Side-chain recognition between a minibinder and limonene-1,2-epoxide hydrolase

The starting design was a 64-residue minibinder that rested its second and third helices against limonene-1,2-epoxide hydrolase from Actinomycetota. Every structure and binding outcome described here was computed rather than measured.

Target sequence: MTDQASQLTTDVDNIRAVETFLYALQDEDFDTADGLLADNAEWHNVGYPTIRGRQRIIGLMRRGQGRLGFEVKVHRIAADGSSVLTERTDALVFGPVRLQFWVCGTFEVHAGRITLWRDYFDTLDFLKATVRGLVATVFPSLRPTM

Starting design: MKVYTVEDLKAELRRLEAESAAGLTPETDFKIFVLQIGLKVAAFLPEEEANRFANIFYHYFLDN

Computed backbone of the complex, before any changes:
Amino acid sequence: MTDQASQLTTDVDNIRAVETFLYALQDEDFDTADGLLADNAEWHNVGYPTIRGRQRIIGLMRRGQGRLGFEVKVHRIAADGSSVLTERTDALVFGPVRLQFWVCGTFEVHAGRITLWRDYFDTLDFLKATVRGLVATVFPSLRPTM
Amino acid sequence: MKVYTVEDLKAELRRLEAESAAGLTPETDFKIFVLQIGLKVAAFLPEEEANRFANIFYHYFLDN
């Protein structure tokens, strides 16, 4: 396999790992998600405290099962070596509340496992999503969809 | 049925943080995690909307 072909195969594998991880979270398949995180994985949401370690990340996600829903639509995804970049719409769902917002996130993937998941989302956009999510609890036609 | 407010979220966070000093459980870790986010969100809302958010939030995350 040439260096160029090997780079393309690695890029495809890393893209697949990130997509599988995100959709596993949506499906509450935390066993699959656990297998895709490195032991020392870090989860960064810019502006919020960093969550460090696979066991803690998955522990939080498992505790969220049935309490905090996650939905994702990947609009664009690309890899350059270990780095995977995504442009997505995410939704956080709890009870009647749906917070749907735009996010760009980066992942680092090493040996088929995610070592970093860092999400960037605009503070004003997230605030607007929160207001809309609350208003939609009274006026369901305003509930955003993917 | 009890109606919860932003002050109830703040009180619950303080209680859980004190509890975690004796040892952090996965359930307490989760509750602290969501409360930190929820209180940040509530701070951007007018009082009436913040309290309505807090009530929904408490029922779905804290009131087991």

Helix 2 began beside an arginine-rich target helix. There, binder E27 formed salt bridges with target R63 and R67, binder D29 paired with target R56, and binder F30 lay against target L60, R63, G64 and R67. Further along, the binder's F33, I37, V41 and F44 covered a largely nonpolar surface that included target W43, Y48, F126 and L127. From helix 3, the binder's I56, Y60 and F61 gathered around target F94. Each trial edited the best binder available at that point, called the template.

The first trial, Q36H+F44A in helix 2, was expected to enhance affinity. The glutamine had only grazed target P49, whereas the histidine settled against it, as flat rings often do with proline. The alanine still reached target L127 despite its small size. Elsewhere, binder F57 met target F94, while binder F30 left target L60 and binder R52 lost its hydrogen bond to target T137. Neither edit could be credited alone, and both entered the template.

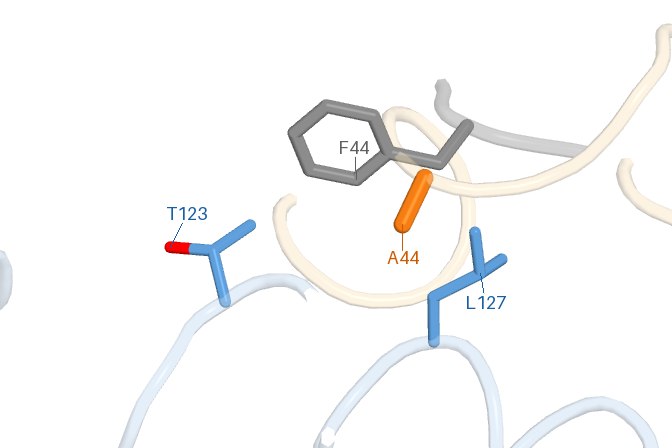
F44A is shown near target T123 and L127, with the old side chain in gray, the new one in orange and target residues in blue. Each close-up shows one of several predicted models, with close polar atoms joined by dashes; the discussion ignores those that don't recur across predictions.

E27D+H36N was predicted to be harmless, though no improvement. Aspartate, a methylene shorter than glutamate, gave up the salt bridges to target R63 and R67 and merely brushed R63, while asparagine kept the contact with target P49. Those bridges apparently contributed little, as is common for ion pairs that compete with water. The template was unchanged.

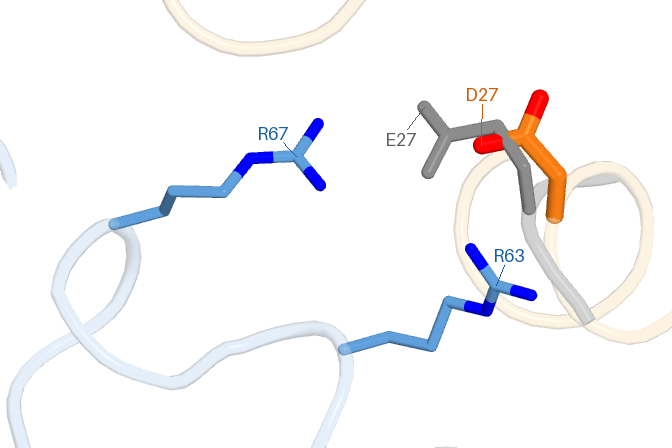
E27D is shown with target R63 and R67.

V41S was expected to reduce affinity sharply. The valine, late in helix 2, had touched target F126 and T130, but serine kept only T130. A small hydroxyl-bearing side chain was probably a poor substitute for branched hydrocarbon beside the phenylalanine ring, and valine stayed.

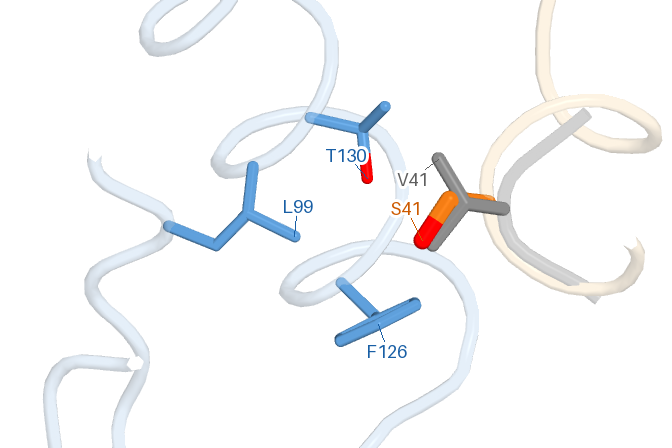
V41S is shown among target L99, F126 and T130.

F30L was predicted to be very harmful. The phenylalanine had spread across target R63, G64 and R67, whereas the leucine variant could not be placed reliably on the target. Glycine leaves a shallow hollow on a helix, which a flat ring may fill better than a forked side chain, although there were no new contacts to check this against. The edit was dropped.

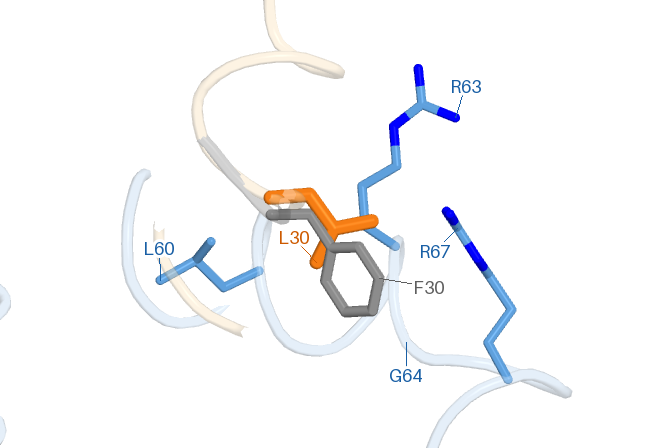
F30L is overlaid on the template's pose beside target L60, R63, G64 and R67.

Reduced affinity was expected for F30Y+F33W. Both larger rings on helix 2 kept their old partners, with the tyrosine adding target L60 and the tryptophan adding target I51 to W43 and L60. These contacts did not explain the decline. Crowding or burial of a polar group at either position might have been responsible, and both phenylalanines remained.

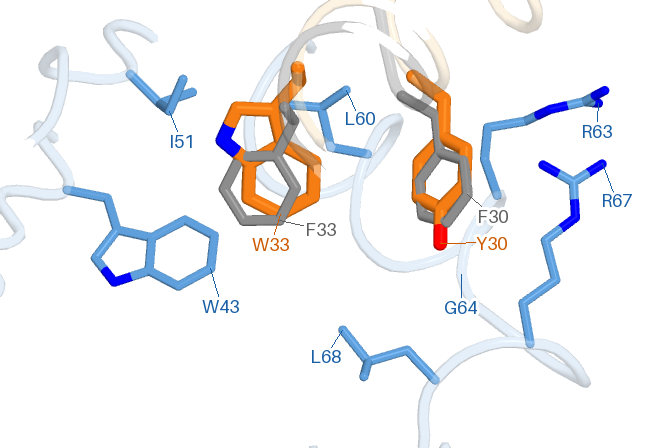
F30Y+F33W is shown with target W43, I51, L60, R63, G64, R67 and L68.

E27K+F33L was predicted to be severely harmful and was set aside. The glutamate had paired with target R63 and R67, and the phenylalanine had rested on target W43 and L60, but the variant had no dependable binding geometry. Lysine could have been repelled by the arginines, leucine could have underfilled the nonpolar patch, or both.

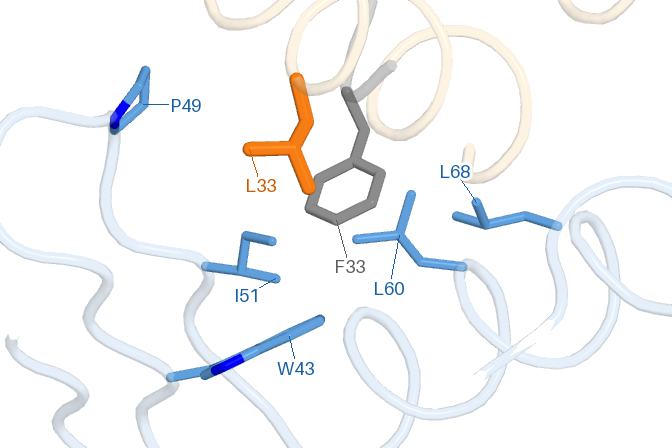
F33L is shown near target W43, P49, I51, L60 and L68.

L24P, in the loop before helix 2, was predicted to be helpful. The leucine had made no lasting contact, whereas proline leaned on target R56. Nearby, binder P26 reached target G59, and binder F30 gained target L60 and L68. Because proline restricts the backbone, it may have steadied the loop and seated the start of the helix more closely. The edit joined the template.

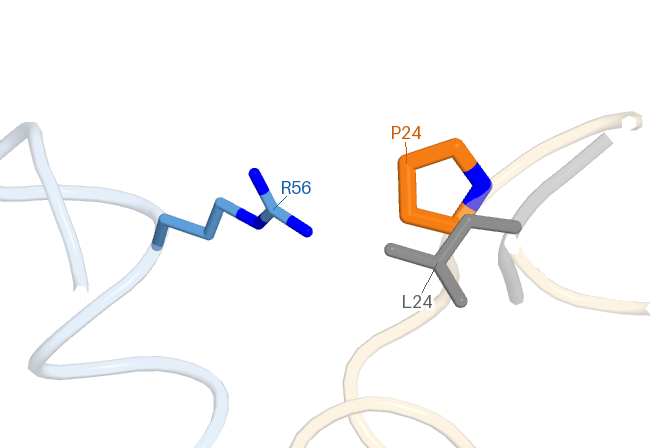
L24P is shown beside target R56.

E27D alone was expected to leave affinity about the same. Aspartate kept the salt bridge to target R63 but not to R67. The binder's P26, L45 and F57 also lost touch with target R63, T130 and F94, respectively. Either acid seemed adequate at this position, and the template kept glutamate.

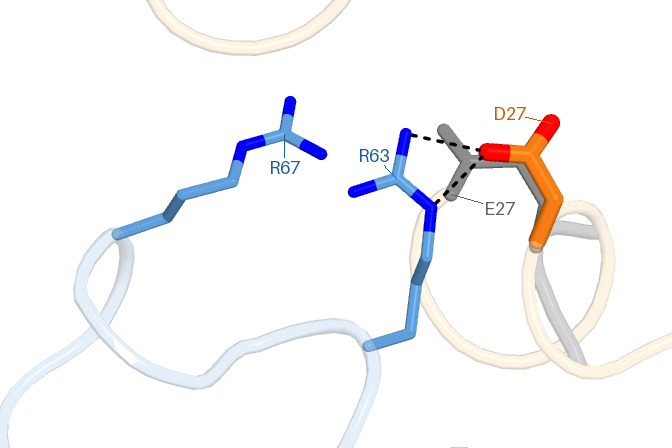
Target R63 and R67 are drawn around E27D.

A large reduction in affinity was expected from D29T+F57Y, which was not kept. The aspartate had paired with target R56 and touched L60, while the phenylalanine on helix 3 had met target F94. The variant's placement was too uncertain to give contacts. Loss of the negative charge was a plausible cause, but the added tyrosine hydroxyl could not be excluded.

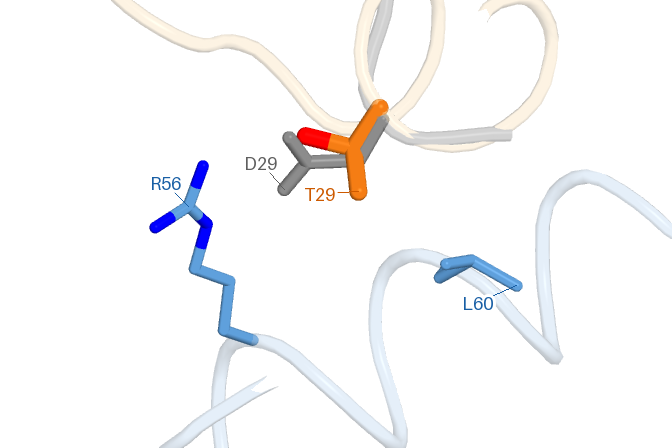
D29T is superimposed on the template's pose near target R56 and L60.

D29I by itself was predicted to be very harmful, and aspartate stayed. Again, no trustworthy arrangement emerged. Isoleucine could in principle lie against target L60, but could not replace the salt bridge to target R56. This suggested that nonpolar contact alone was insufficient at binder position 29.

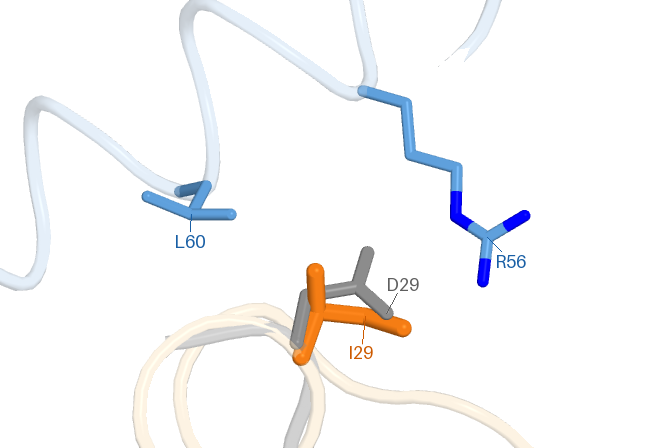
D29I is laid onto the template's pose with target R56 and L60.

E27D+H36N, now on the template containing P24, was predicted to be harmless but brought no gain and was not adopted. Asparagine matched the histidine's contacts with target Y48 and P49, so a ring seemed unnecessary there. Aspartate held target R63 and released R67. Binder K31 came near the like charge of target R63, and binder P26 and L45 lost target R63 and T130, all without evident net cost.

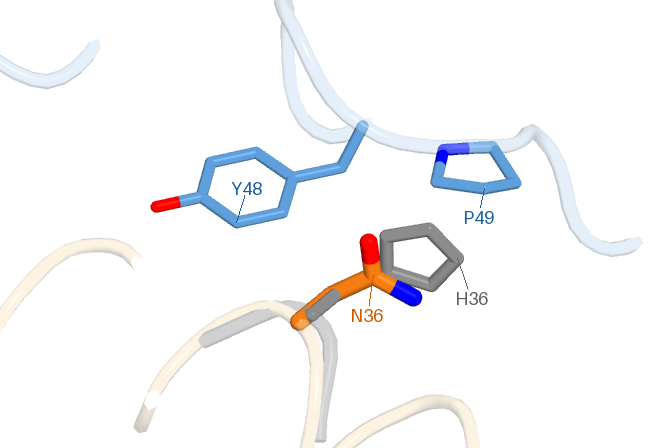
H36N is shown against target Y48 and P49.

E27D+I56W was expected to enhance affinity. On helix 3, the template's isoleucine had touched only target P96, whereas tryptophan spanned target F94, P96 and V97. Aspartate again bridged only to target R63. Binder K40 gained target F126 but lost a hydrogen bond to the backbone of target G47, binder K31 approached target R63, and binder P26 and F30 lost target R63 and R67, respectively. Since E27D alone had been neutral on this template, the benefit probably came from the broad indole covering more of the nonpolar patch. Both edits were carried forward.

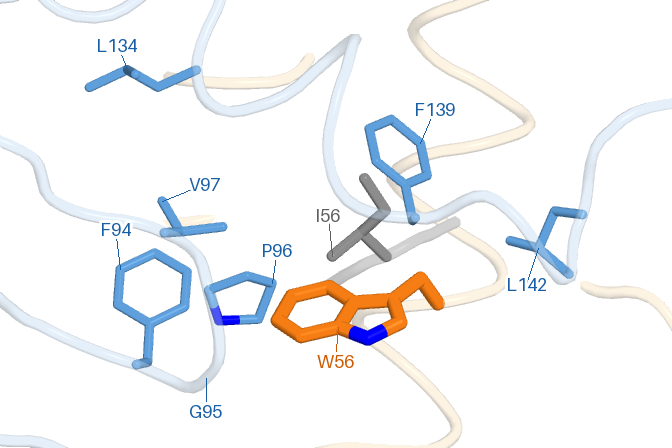
I56W is shown with target F94, G95, P96, V97, L134, F139 and L142.

F33W+L45K was predicted to be harmful and left the template as it was. Tryptophan retained the phenylalanine's contacts with target W43, L60 and L68 and added L92. In the loop after helix 2, lysine skimmed target L134 where leucine had lacked a consistent partner. The contacts offered no clear cause. Both variants containing F33W had fared worse, hinting at a poor fit for indole, but that edit was never tested alone.

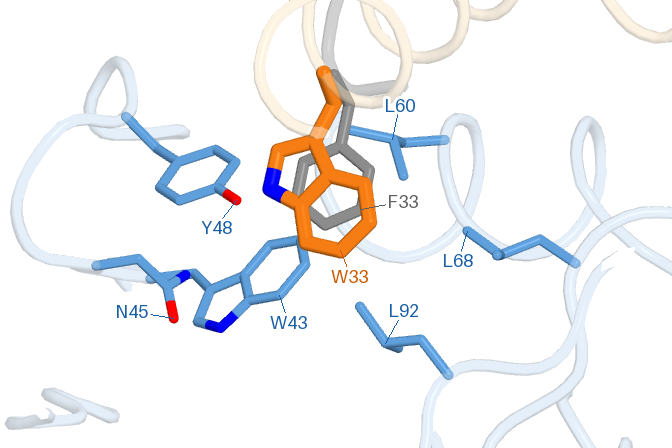
F33W is shown among target W43, N45, Y48, L60, L68 and L92.

D29H was expected to reduce affinity greatly and was discarded. Histidine still touched target R56 and L60, but the salt bridge was gone. The binder's P24, K31 and K40 also parted from target R56, R63 and F126, respectively. A mostly neutral ring apparently could not stand in for a carboxylate beside the arginine.

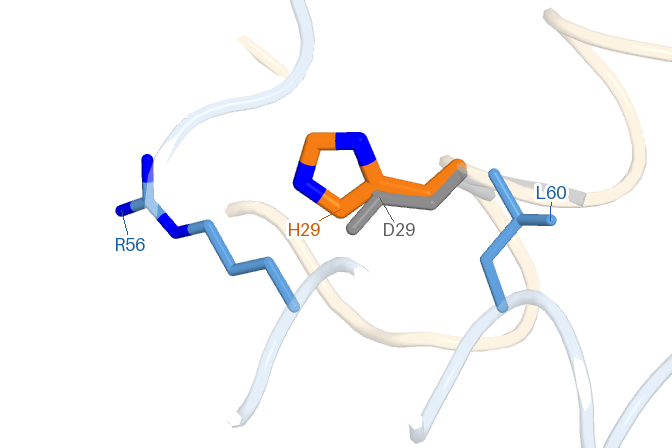
D29H is shown beside target R56 and L60.

For D29N+K31R, the prediction was severe harm, and neither edit was kept. The variant had no reliable position on the target. Asparagine resembles aspartate in size but lacks the charge that had paired with target R56, while arginine preserved the lysine's positive charge near target R63. The result fitted a need for charge at binder position 29, though K31R may have contributed.

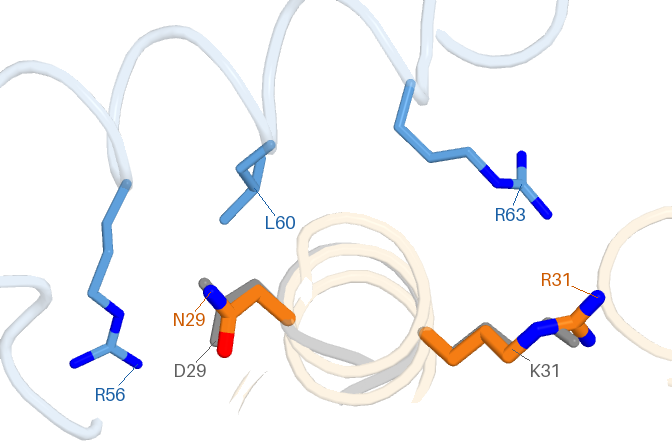
D29N+K31R is overlaid on the template's pose near target R56, L60 and R63.

D29E+I37Y was expected to reduce affinity steeply and was also rejected. Glutamate preserved the salt bridge to target R56 but lost L60. Midway along helix 2, tyrosine added target Y48, F121 and F126 to the isoleucine's contact with L92, while binder W56 lost target V97. Either the longer acid or the bulkier ring may have disturbed the seating of the helices. A retained charge and wider contact were not enough.

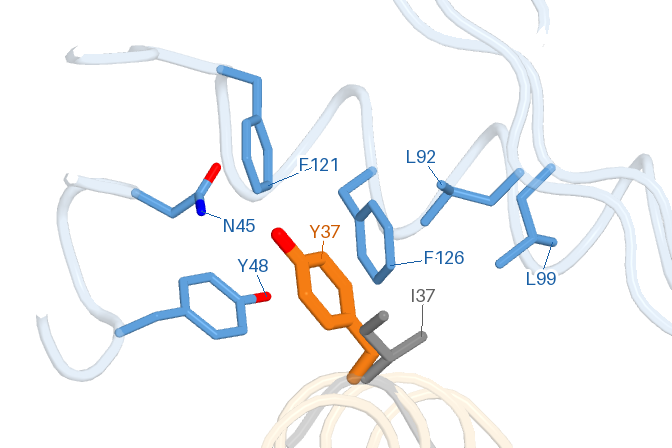
I37Y is shown with target N45, Y48, L92, L99, F121 and F126.

The best design in the series carried L24P+E27D+Q36H+F44A+I56W. Its interface was modelled with confidence, and it was predicted to bind far better than the starting design.

Final design: MKVYTVEDLKAELRRLEAESAAGPTPDTDFKIFVLHIGLKVAAALPEEEANRFANWFYHYFLDN

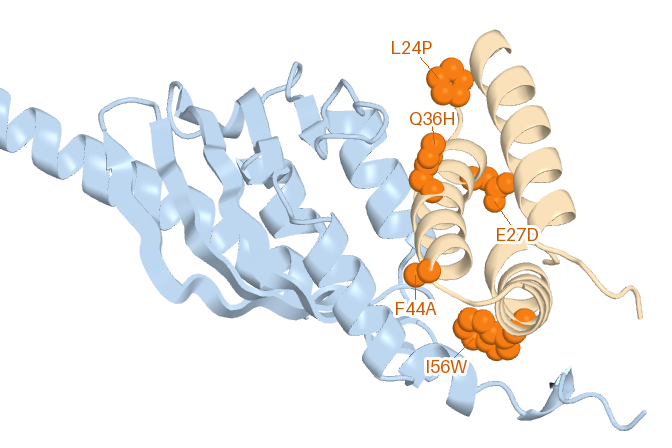
The whole final complex is shown with the target in pale blue, the binder in pale orange and the side chains that differ from the start as orange spheres.

Against this target, the predictions favored a well-placed charge alongside closely fitted nonpolar side chains. On helix 2, that meant aspartate at binder position 29 facing target R56, phenylalanine at 30 over target G64, and valine at 41 against target F126. Phenylalanine at binder position 33 and isoleucine at 37 also appeared preferable, though only paired edits tested them. Proline was favored at binder position 24, as was tryptophan at 56 across target F94, P96 and V97. Binder H36 and A44 were favored as a pair, with asparagine serving about as well at 36, and either acid suited position 27.

The predictions argued against replacing binder D29, trading the ring at 30 for leucine, or putting serine at 41. Less directly, they disfavored a positive charge at binder position 27 and larger side chains at 30, 33 and 37. Added bulk was favored where helix 3 met the patch around target P96, while the central contacts of helix 2 did best at their existing size.